# Shaping a minibinder against a YbjN domain

A tryptophan on a β-strand is the most distinctive residue of this site, which also takes in neighbouring strands, loops and a short helix. The target is a YbjN domain-containing protein from an Actinomycetota bacterium, possibly a single domain of it.

Target sequence: MSDGAALVQVWLDGIGVDAERLGPVDWSIRVPSAKRGIVAVAAHAGERTLEMRAFFMRGPDRAHQDVYLRALRKNLDMRHWRFAADDAGDLWMVAEAETAVLGADGLDGLLGLLSTYVDESFEGILRLGFEVPDGQGVGPPPGATNYASFDPRQRASS

Starting binder, 65 residues: MKEKFKISPSLTPEELRKIKEEIAEDIAEKAKNPGPEYANLRGLVIAVKSKEALENLKKVWLKYL

Backbone model:
Amino acid sequence: MSDGAALVQVWLDGIGVDAERLGPVDWSIRVPSAKRGIVAVAAHAGERTLEMRAFFMRGPDRAHQDVYLRALRKNLDMRHWRFAADDAGDLWMVAEAETAVLGADGLDGLLGLLSTYVDESFEGILRLGFEVPDGQGVGPPPGATNYASFDPRQRASS
Amino acid sequence: MKEKFKISPSLTPEELRKIKEEIAEDIAEKAKNPGPEYANLRGLVIAVKSKEALENLKKVWLKYL
Repeated sequence: MSDGAALVQVWLDGIGVDAERLGPVDWSIRVPSAKRGIVAVAAHAGERTLEMRAFFMRGPDRAHQDVYLRALRKNLDMRHWRFAADDAGDLWMVAEAETAVLGADGLDGLLGLLSTYVDESFEGILRLGFEVPDGQGVGPPPGATNYASFDPRQRASS
Repeated sequence: MKEKFKISPSLTPEELRKIKEEIAEDIAEKAKNPGPEYANLRGLVIAVKSKEALENLKKVWLKYL
């Protein structure tokens, strides 16, 4: 276990967040969000950094340009976190922090910011990219089969 | 030839992708009520960087299914 990873574990224990150790330098962290429900963060400790990635929302069914532009515009207003799109067009939130200056309070603050930014962004982006009945406002769109059919490797191979 | 170490020192991109696909398929078969927690678990499968982390996700699967 690297020195950075040992510190991260100490910090996670100290703030009492729902975290699970997945390996010497890897964790999953469950962060509550009022609008989306639980957000699962994959955290990875490198030599000097803690890298965090959280799935936010699958790629939109419509208004692709407007969805990605809105995410990009939100990036101007966020600290430490940013939206990113993967090869499949799915939206993620990502952050990196230097472990030497982070600390337990810093990590707790980063996780709280994630919750805040998800709550500020989720419903607006969801309604823009998907057909959502009025009043529905939580969670990613249903349809586990849609995620199963969404295989970037198959699309890239063809 | 079987590796003596628990974790391969280098996992090819193809090997990692295949393992992720197998886990994602198993999750899809076990999702009784697909929704945000299934998407969270699929996201973790995609995001983790090692075979060990992928295998250890089984410790937390019930939180997502």

All structures and outcomes here were computed, and none came from an experiment. Each variant was built on the best design so far, called the reference, and compared with it. Replacements always refer to the binder.

## Variant 1: p.Ala39Ser + p.Glu52Thr + p.Asn56Ser

Ala39, in binder helix 2, rested on target Phe55 and Tyr147. In helix 3, Glu52 grazed target residues 22–24, while Asn56 lay against target Leu22 and hydrogen-bonded to its backbone.

The set was predicted to destabilize the complex greatly, and no reliable binding position emerged. Serine is shorter than asparagine and may have missed that backbone, though the three effects could not be separated.

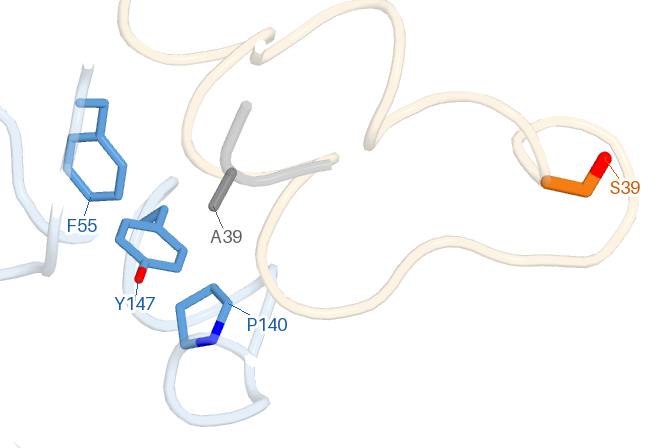
Close-up of p.Ala39Ser on the reference pose near Phe55 and Tyr147, with the old side chain gray, the new one orange and target residues blue. The close-ups each come from a single predicted structure, whose polar contacts are dashed; the text counts only contacts that most of the models share.

## Variant 2: p.Glu37Leu + p.Lys49Met + p.Lys63Leu

Binder Glu37 formed a salt bridge with target Arg30. Lys49, in a binder loop, lay on target His44 and paired with Glu51, while Lys63 only brushed target Glu20.

Strong destabilization was predicted, with the binder's placement uncertain. Nonpolar side chains cannot form salt bridges, so lost charge pairing was a plausible cause.

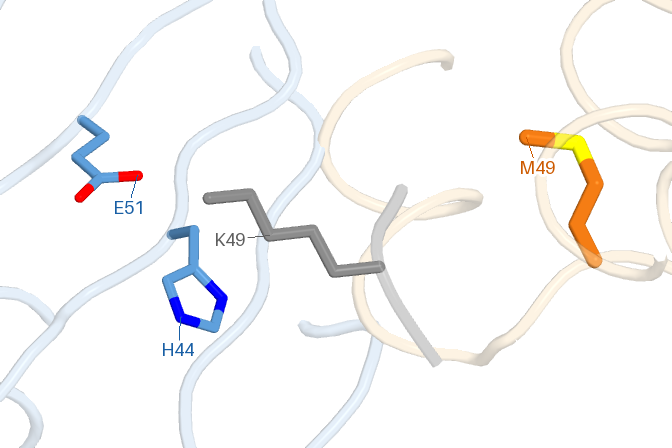
p.Lys49Met on the reference pose, beside target His44 and Glu51.

## Variant 3: p.Arg17Gln + p.Ala39Val + p.Arg42Tyr

Arg17, in binder helix 1, had no lasting target contact. Ala39 sat against target Phe55 and Tyr147, and Arg42 touched Tyr147 while pairing with target Asp90.

This combination was predicted to destabilize the complex severely and gave no dependable pose. Tyrosine lacked the charge to pair with Asp90, and branched valine may have crowded the aromatic rings.

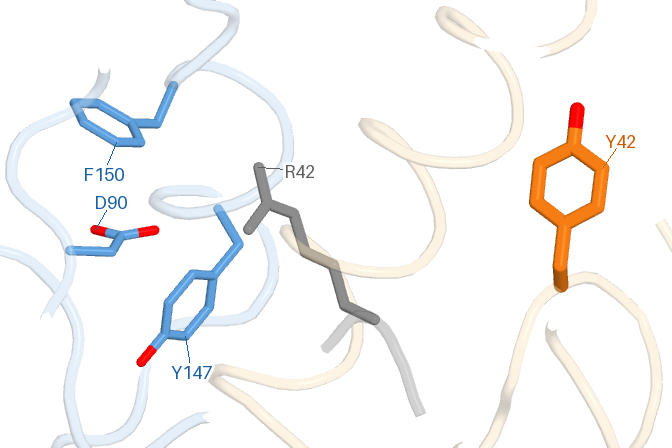
p.Arg42Tyr on the reference pose, with target Asp90, Tyr147 and Phe150.

## Variant 4: p.Leu57Met + p.Lys63Arg + p.Tyr64Phe

All three positions lay in binder helix 3. Leu57 met target Leu22, Lys63 skimmed Glu20, and Tyr64 leaned on Arg30.

Although each replacement was chemically conservative, together they were predicted to destabilize the complex sharply. The binder could not be placed reliably, and the old contacts offered no clear explanation.

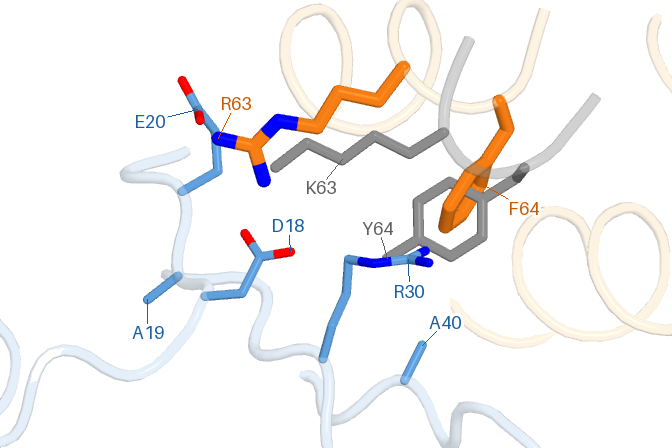
p.Lys63Arg + p.Tyr64Phe on the reference pose, near target Glu20 and Arg30.

## Variant 5: p.Pro36His + p.Glu37Phe + p.Ala47Val

Along binder helix 2, Pro36 touched target Pro140, Glu37 paired with Arg30, and Ala47 sat on the site's tryptophan, Trp92.

The prediction was a heavily destabilized complex with no settled arrangement. Every new side chain was bulkier, so crowding was possible, as was a cost from removing the acidic group.

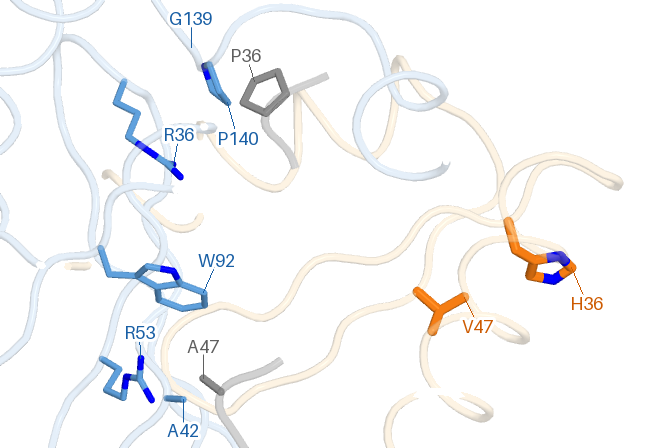
p.Ala47Val + p.Pro36His on the reference pose, with target Trp92 and Pro140.

## Variant 6: p.Asn40Trp

Binder Asn40, in helix 2, hydrogen-bonded to target Arg36 and the backbone of Ile38, and contacted Val39 and Ala40.

This one replacement was predicted to destabilize the complex greatly, leaving no trustworthy pose. An asparagine amide can both donate and accept hydrogen bonds in little space. The large indole probably could neither fit there nor reproduce those bonds.

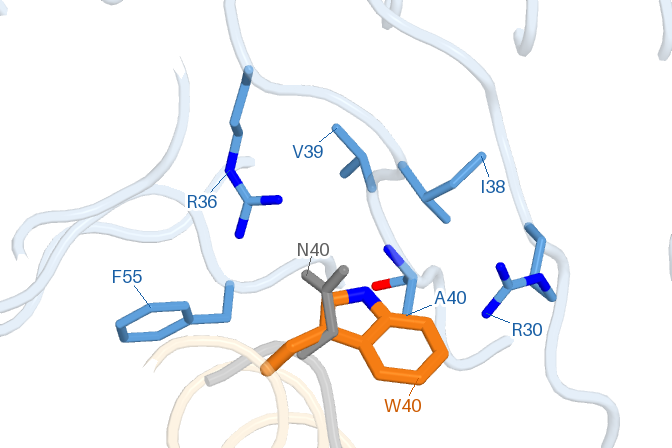
p.Asn40Trp on the reference pose, among target Arg36, Ile38, Val39 and Ala40.

## Variant 7: p.Pro36Arg + p.Glu37Asp + p.Tyr64Phe

Binder Pro36 lay against target Pro140, while Glu37 and Tyr64 both engaged target Arg30.

A large loss of stability was predicted, and the docking was uncertain. Aspartate kept the charge but shortened its reach, and the new arginine may have been repelled by target Lys35 and Arg36. Neither idea was tested alone.

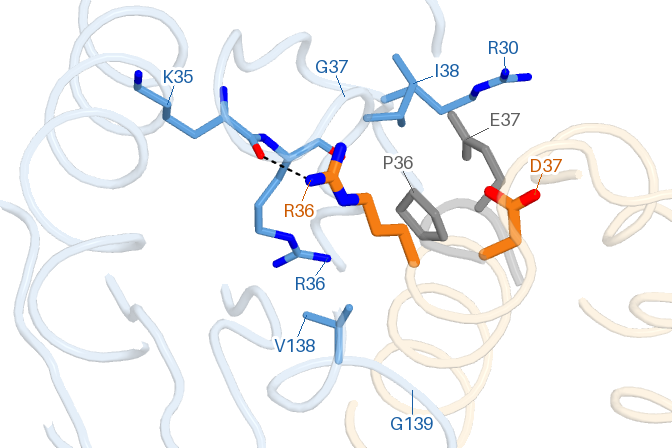
p.Pro36Arg + p.Glu37Asp, with target Arg30, Lys35 and Arg36.

## Variant 8: p.Val60Ile

Val60, in binder helix 3, made only glancing contact with target Glu20.

The replacement was predicted to stabilize the complex, and the variant became the reference. Ile60 still only grazed Glu20, but the binder shifted. Its Ser50 gained a hydrogen bond to target Asp26, and its Ala53 met target Leu22. Binder Glu37 and Tyr64 left Arg30, and Asn56 lost its packing against Leu22. The benefit thus seemed to come from reseating the binder, with little contribution from a direct contact.

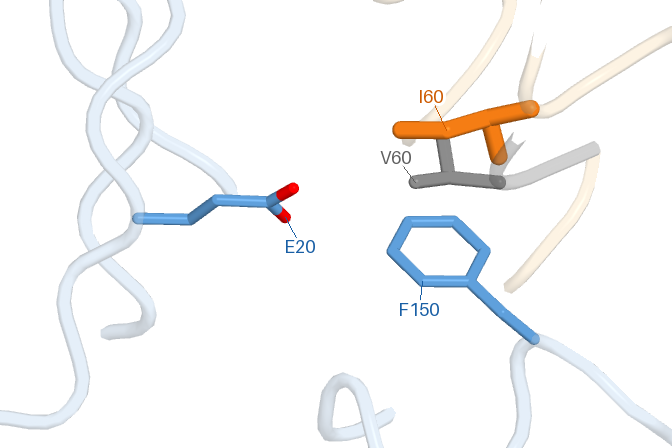
p.Val60Ile near target Glu20 and Phe150, with the old binder laid onto the new pose.

## Variant 9: p.Pro34Lys + p.Pro36Leu + p.Glu37Thr

In the new reference, binder Pro34 brushed target Pro142, Pro36 brushed Thr145, and Glu37 had no steady partner.

The trio was predicted to destabilize the complex severely, with no credible placement. Such light contacts did not explain this. Proline restricts the backbone, so replacing two may have disturbed the junction of binder helices 1 and 2.

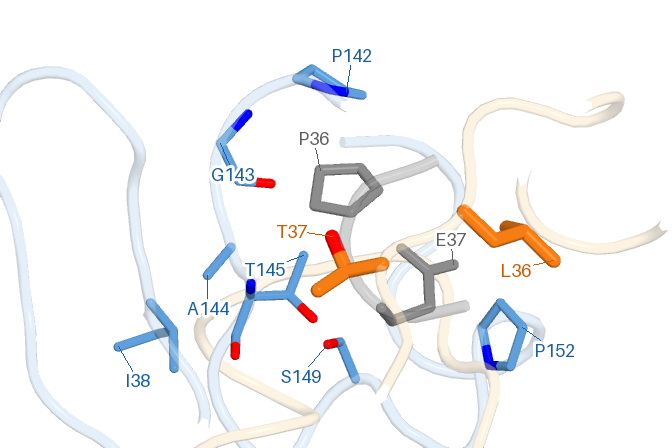
p.Pro36Leu + p.Glu37Thr on the reference pose, near target Ile38, Pro142 and Thr145.

## Variant 10: p.Pro36Leu

Here only binder Pro36, lightly touching target Thr145, was replaced.

Leucine was predicted to destabilize the complex greatly. In a shifted pose it packed against target Arg36 and Gly37. Binder Ala24 met target Pro152, Tyr38 met Phe150, and Glu37 paired again with Arg30, but binder Ser50 lost its bond to Asp26. The added contacts apparently did not make up for the altered seating.

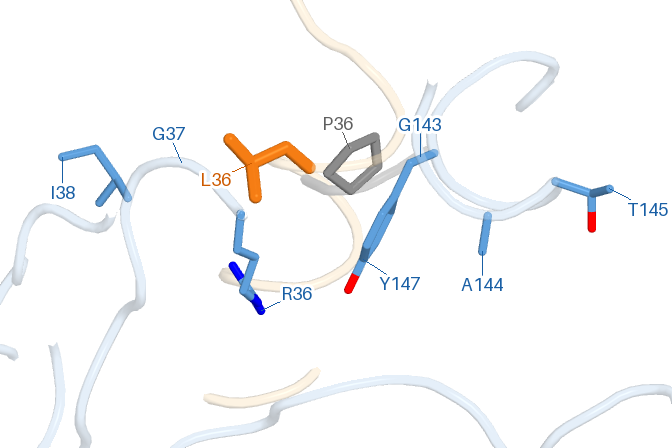
p.Pro36Leu, with target Arg36, Gly37 and Thr145.

## Variant 11: p.Glu37Ser + p.Asn40Ala + p.Leu44Gly

Binder Glu37 lacked a regular contact, Asn40 bonded to target Arg36 and Ile38, and Leu44 covered target Ser28, Ala40 and Ala42.

Trimming all three was predicted to destabilize the complex drastically, and no reliable pose remained. Alanine, like tryptophan earlier, removed the amide at position 40. Glycine also gave up leucine's packing and may have loosened helix 2.

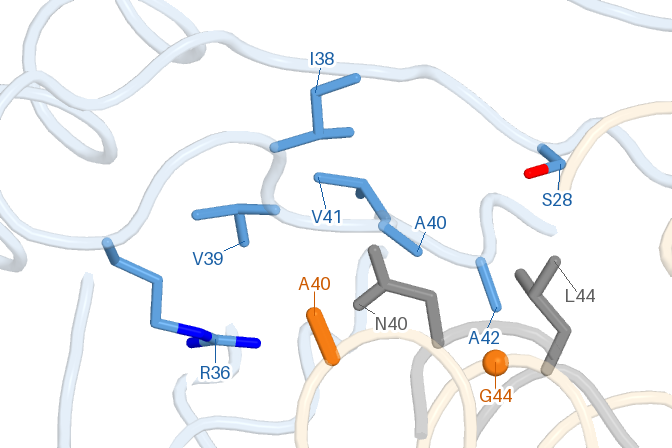
p.Asn40Ala + p.Leu44Gly, with target Ser28, Arg36, Ile38, Ala40 and Ala42.

## Variant 12: p.Asn33Asp + p.Pro34Gly + p.Pro36Leu

Binder Asn33, late in helix 1, had no steady contact. Pro34 and Pro36 skimmed target Pro142 and Thr145, respectively.

Together these were predicted to stabilize the complex, and all three entered the reference. The pose moved, with Asp33 grazing target Tyr147, Gly34 grazing Thr145, and Leu36 packing on Arg36, Gly37 and Ile38. Binder Ala39 also reached target Phe150.

Leu36 had been unfavorable alone and in variant 9, so its neighbours evidently mattered. Flexible glycine may have let it settle, but the role of aspartate was not separated.

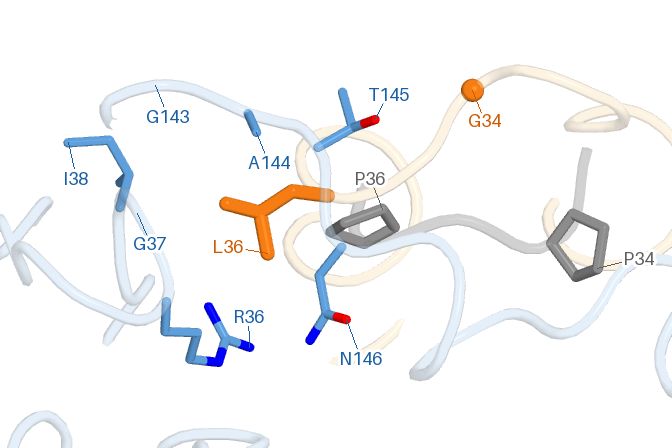
p.Pro36Leu + p.Pro34Gly, with target Arg36, Gly37, Ile38 and Thr145.

## Variant 13: p.Ala31Gly

Ala31, in binder helix 1, made no persistent contact with the target.

Predicted stability was essentially unchanged, and the reference was kept. Gly31 found no partner either, suggesting that the methyl group mattered little to the interface.

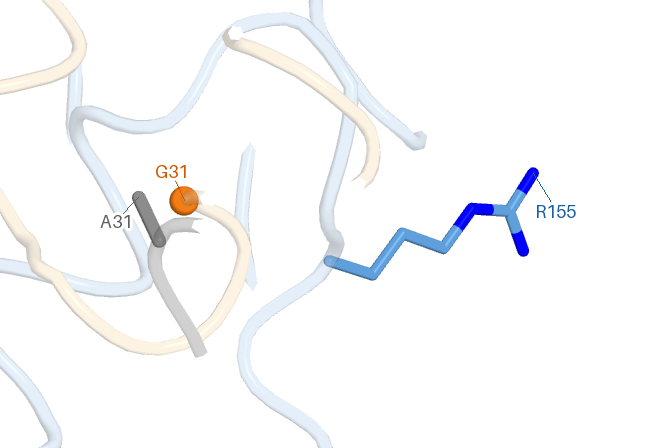
p.Ala31Gly, shown with target Arg155.

## Variant 14: p.Ala53Tyr

Ala53, in binder helix 3, nestled against target Leu22 and Asp26.

Tyrosine was predicted to destabilize the complex strongly, and the binder's position became uncertain. A space suited to a methyl group probably could not hold an aromatic ring.

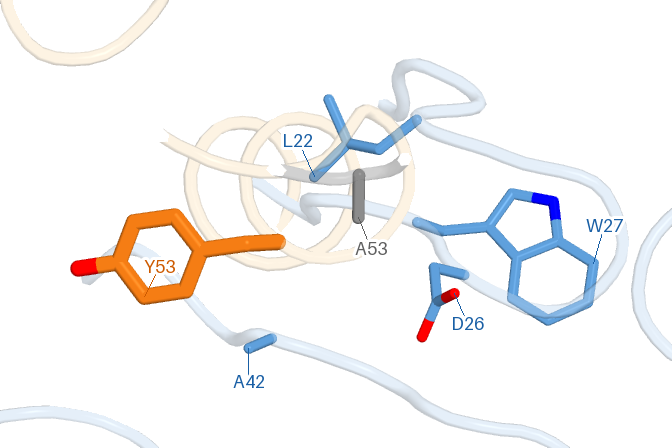
p.Ala53Tyr on the reference pose, beside target Leu22 and Asp26.

## Variant 15: p.Ala47Pro

Ala47, in binder helix 2, rested on target Trp92.

Severe destabilization of the complex was predicted, without a dependable pose. Proline lacks a backbone NH and may have distorted the helix. Valine here had also belonged to an unfavorable set, consistent with a preference for alanine's small, helix-friendly shape.

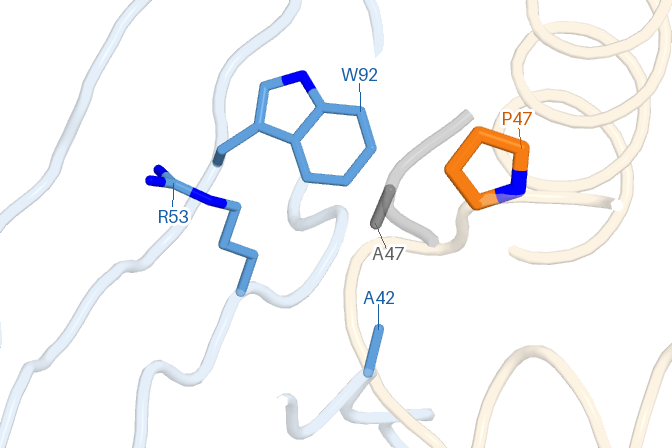
p.Ala47Pro on the reference pose, with target Ala42, Arg53 and Trp92.

## Variant 16: p.Ala31Gly + p.Tyr38Met + p.Ser50Thr

Binder Ala31 had no steady contact, Tyr38 in helix 2 brushed target Phe150, and the loop residue Ser50 hydrogen-bonded to target Asp26.

This set was predicted to stabilize the complex and became the reference. Thr50 kept the bond, while Gly31 and Met38 had no lasting partners. As the pose shifted, binder Ala47 packed on target Arg53 and Asn56 regained its packing on Leu22. Binder Lys49 was no longer close to target Arg53, probably easing repulsion between positive charges. Gly31 alone had been neutral, which pointed toward Met38, Thr50 or the combination.

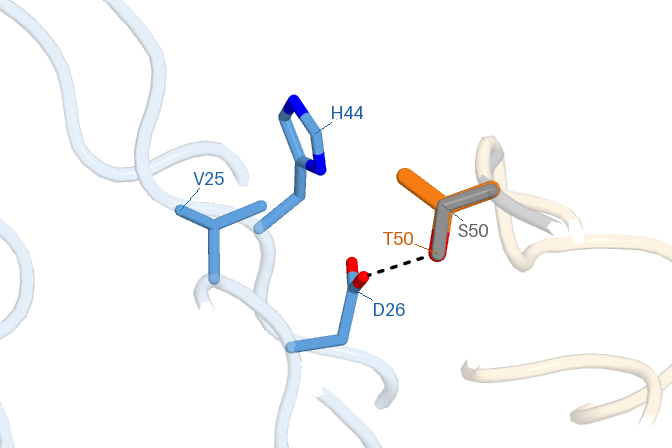
p.Ser50Thr, with target Val25, Asp26 and His44.

## What the target wanted

Variant 16 was the best design overall, with a confidently modelled interface and far greater predicted stability than the starting complex. It carried p.Ala31Gly + p.Asn33Asp + p.Pro34Gly + p.Pro36Leu + p.Tyr38Met + p.Ser50Thr + p.Val60Ile.

Final binder: MKEKFKISPSLTPEELRKIKEEIAEDIAEKGKDGGLEMANLRGLVIAVKTKEALENLKKIWLKYL

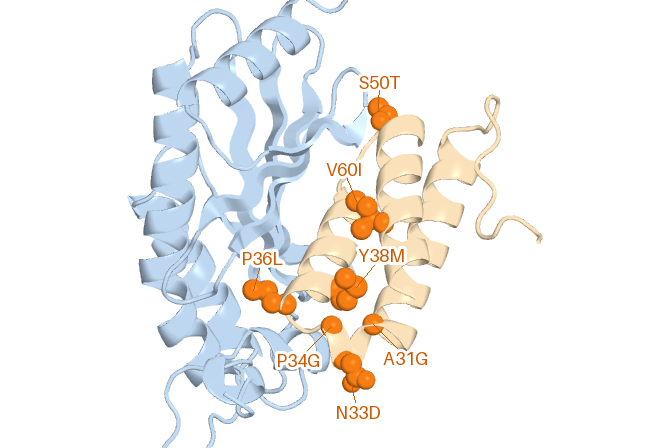
The final complex, with the target pale blue, the binder pale orange and side chains differing from the start as orange spheres.

The predictions favored a compact amide at binder position 40, bonding to target Arg36 and the Ile38 backbone, and small alanines at 47 and 53, against target Trp92 and Leu22. Single replacements supported these choices most directly. Isoleucine was preferred to valine at 60, while leucine at 36, which finally met target Arg36, Gly37 and Phe150, was favored only alongside binder Asp33 and Gly34.

Other positions carried the modelled interface but were never varied alone. Nonpolar Leu44 covered target Ser28, Ala40 and Ala42, Ile46 met Trp92, and Leu57 met Leu22. Positively charged binder Arg42 and Lys49 paired with target Asp90 and Glu51. The binder's Thr50 hydroxyl bonded to Asp26, and its Asn56 amide to the Leu22 backbone.

The predictions argued against bulky rings at binder positions 40 and 53, proline at 47, and leucine at 36 without its accompanying replacements. Sets that removed the salt bridges at 42 or 49 also fared poorly, so the more cautious choice was to keep those charges.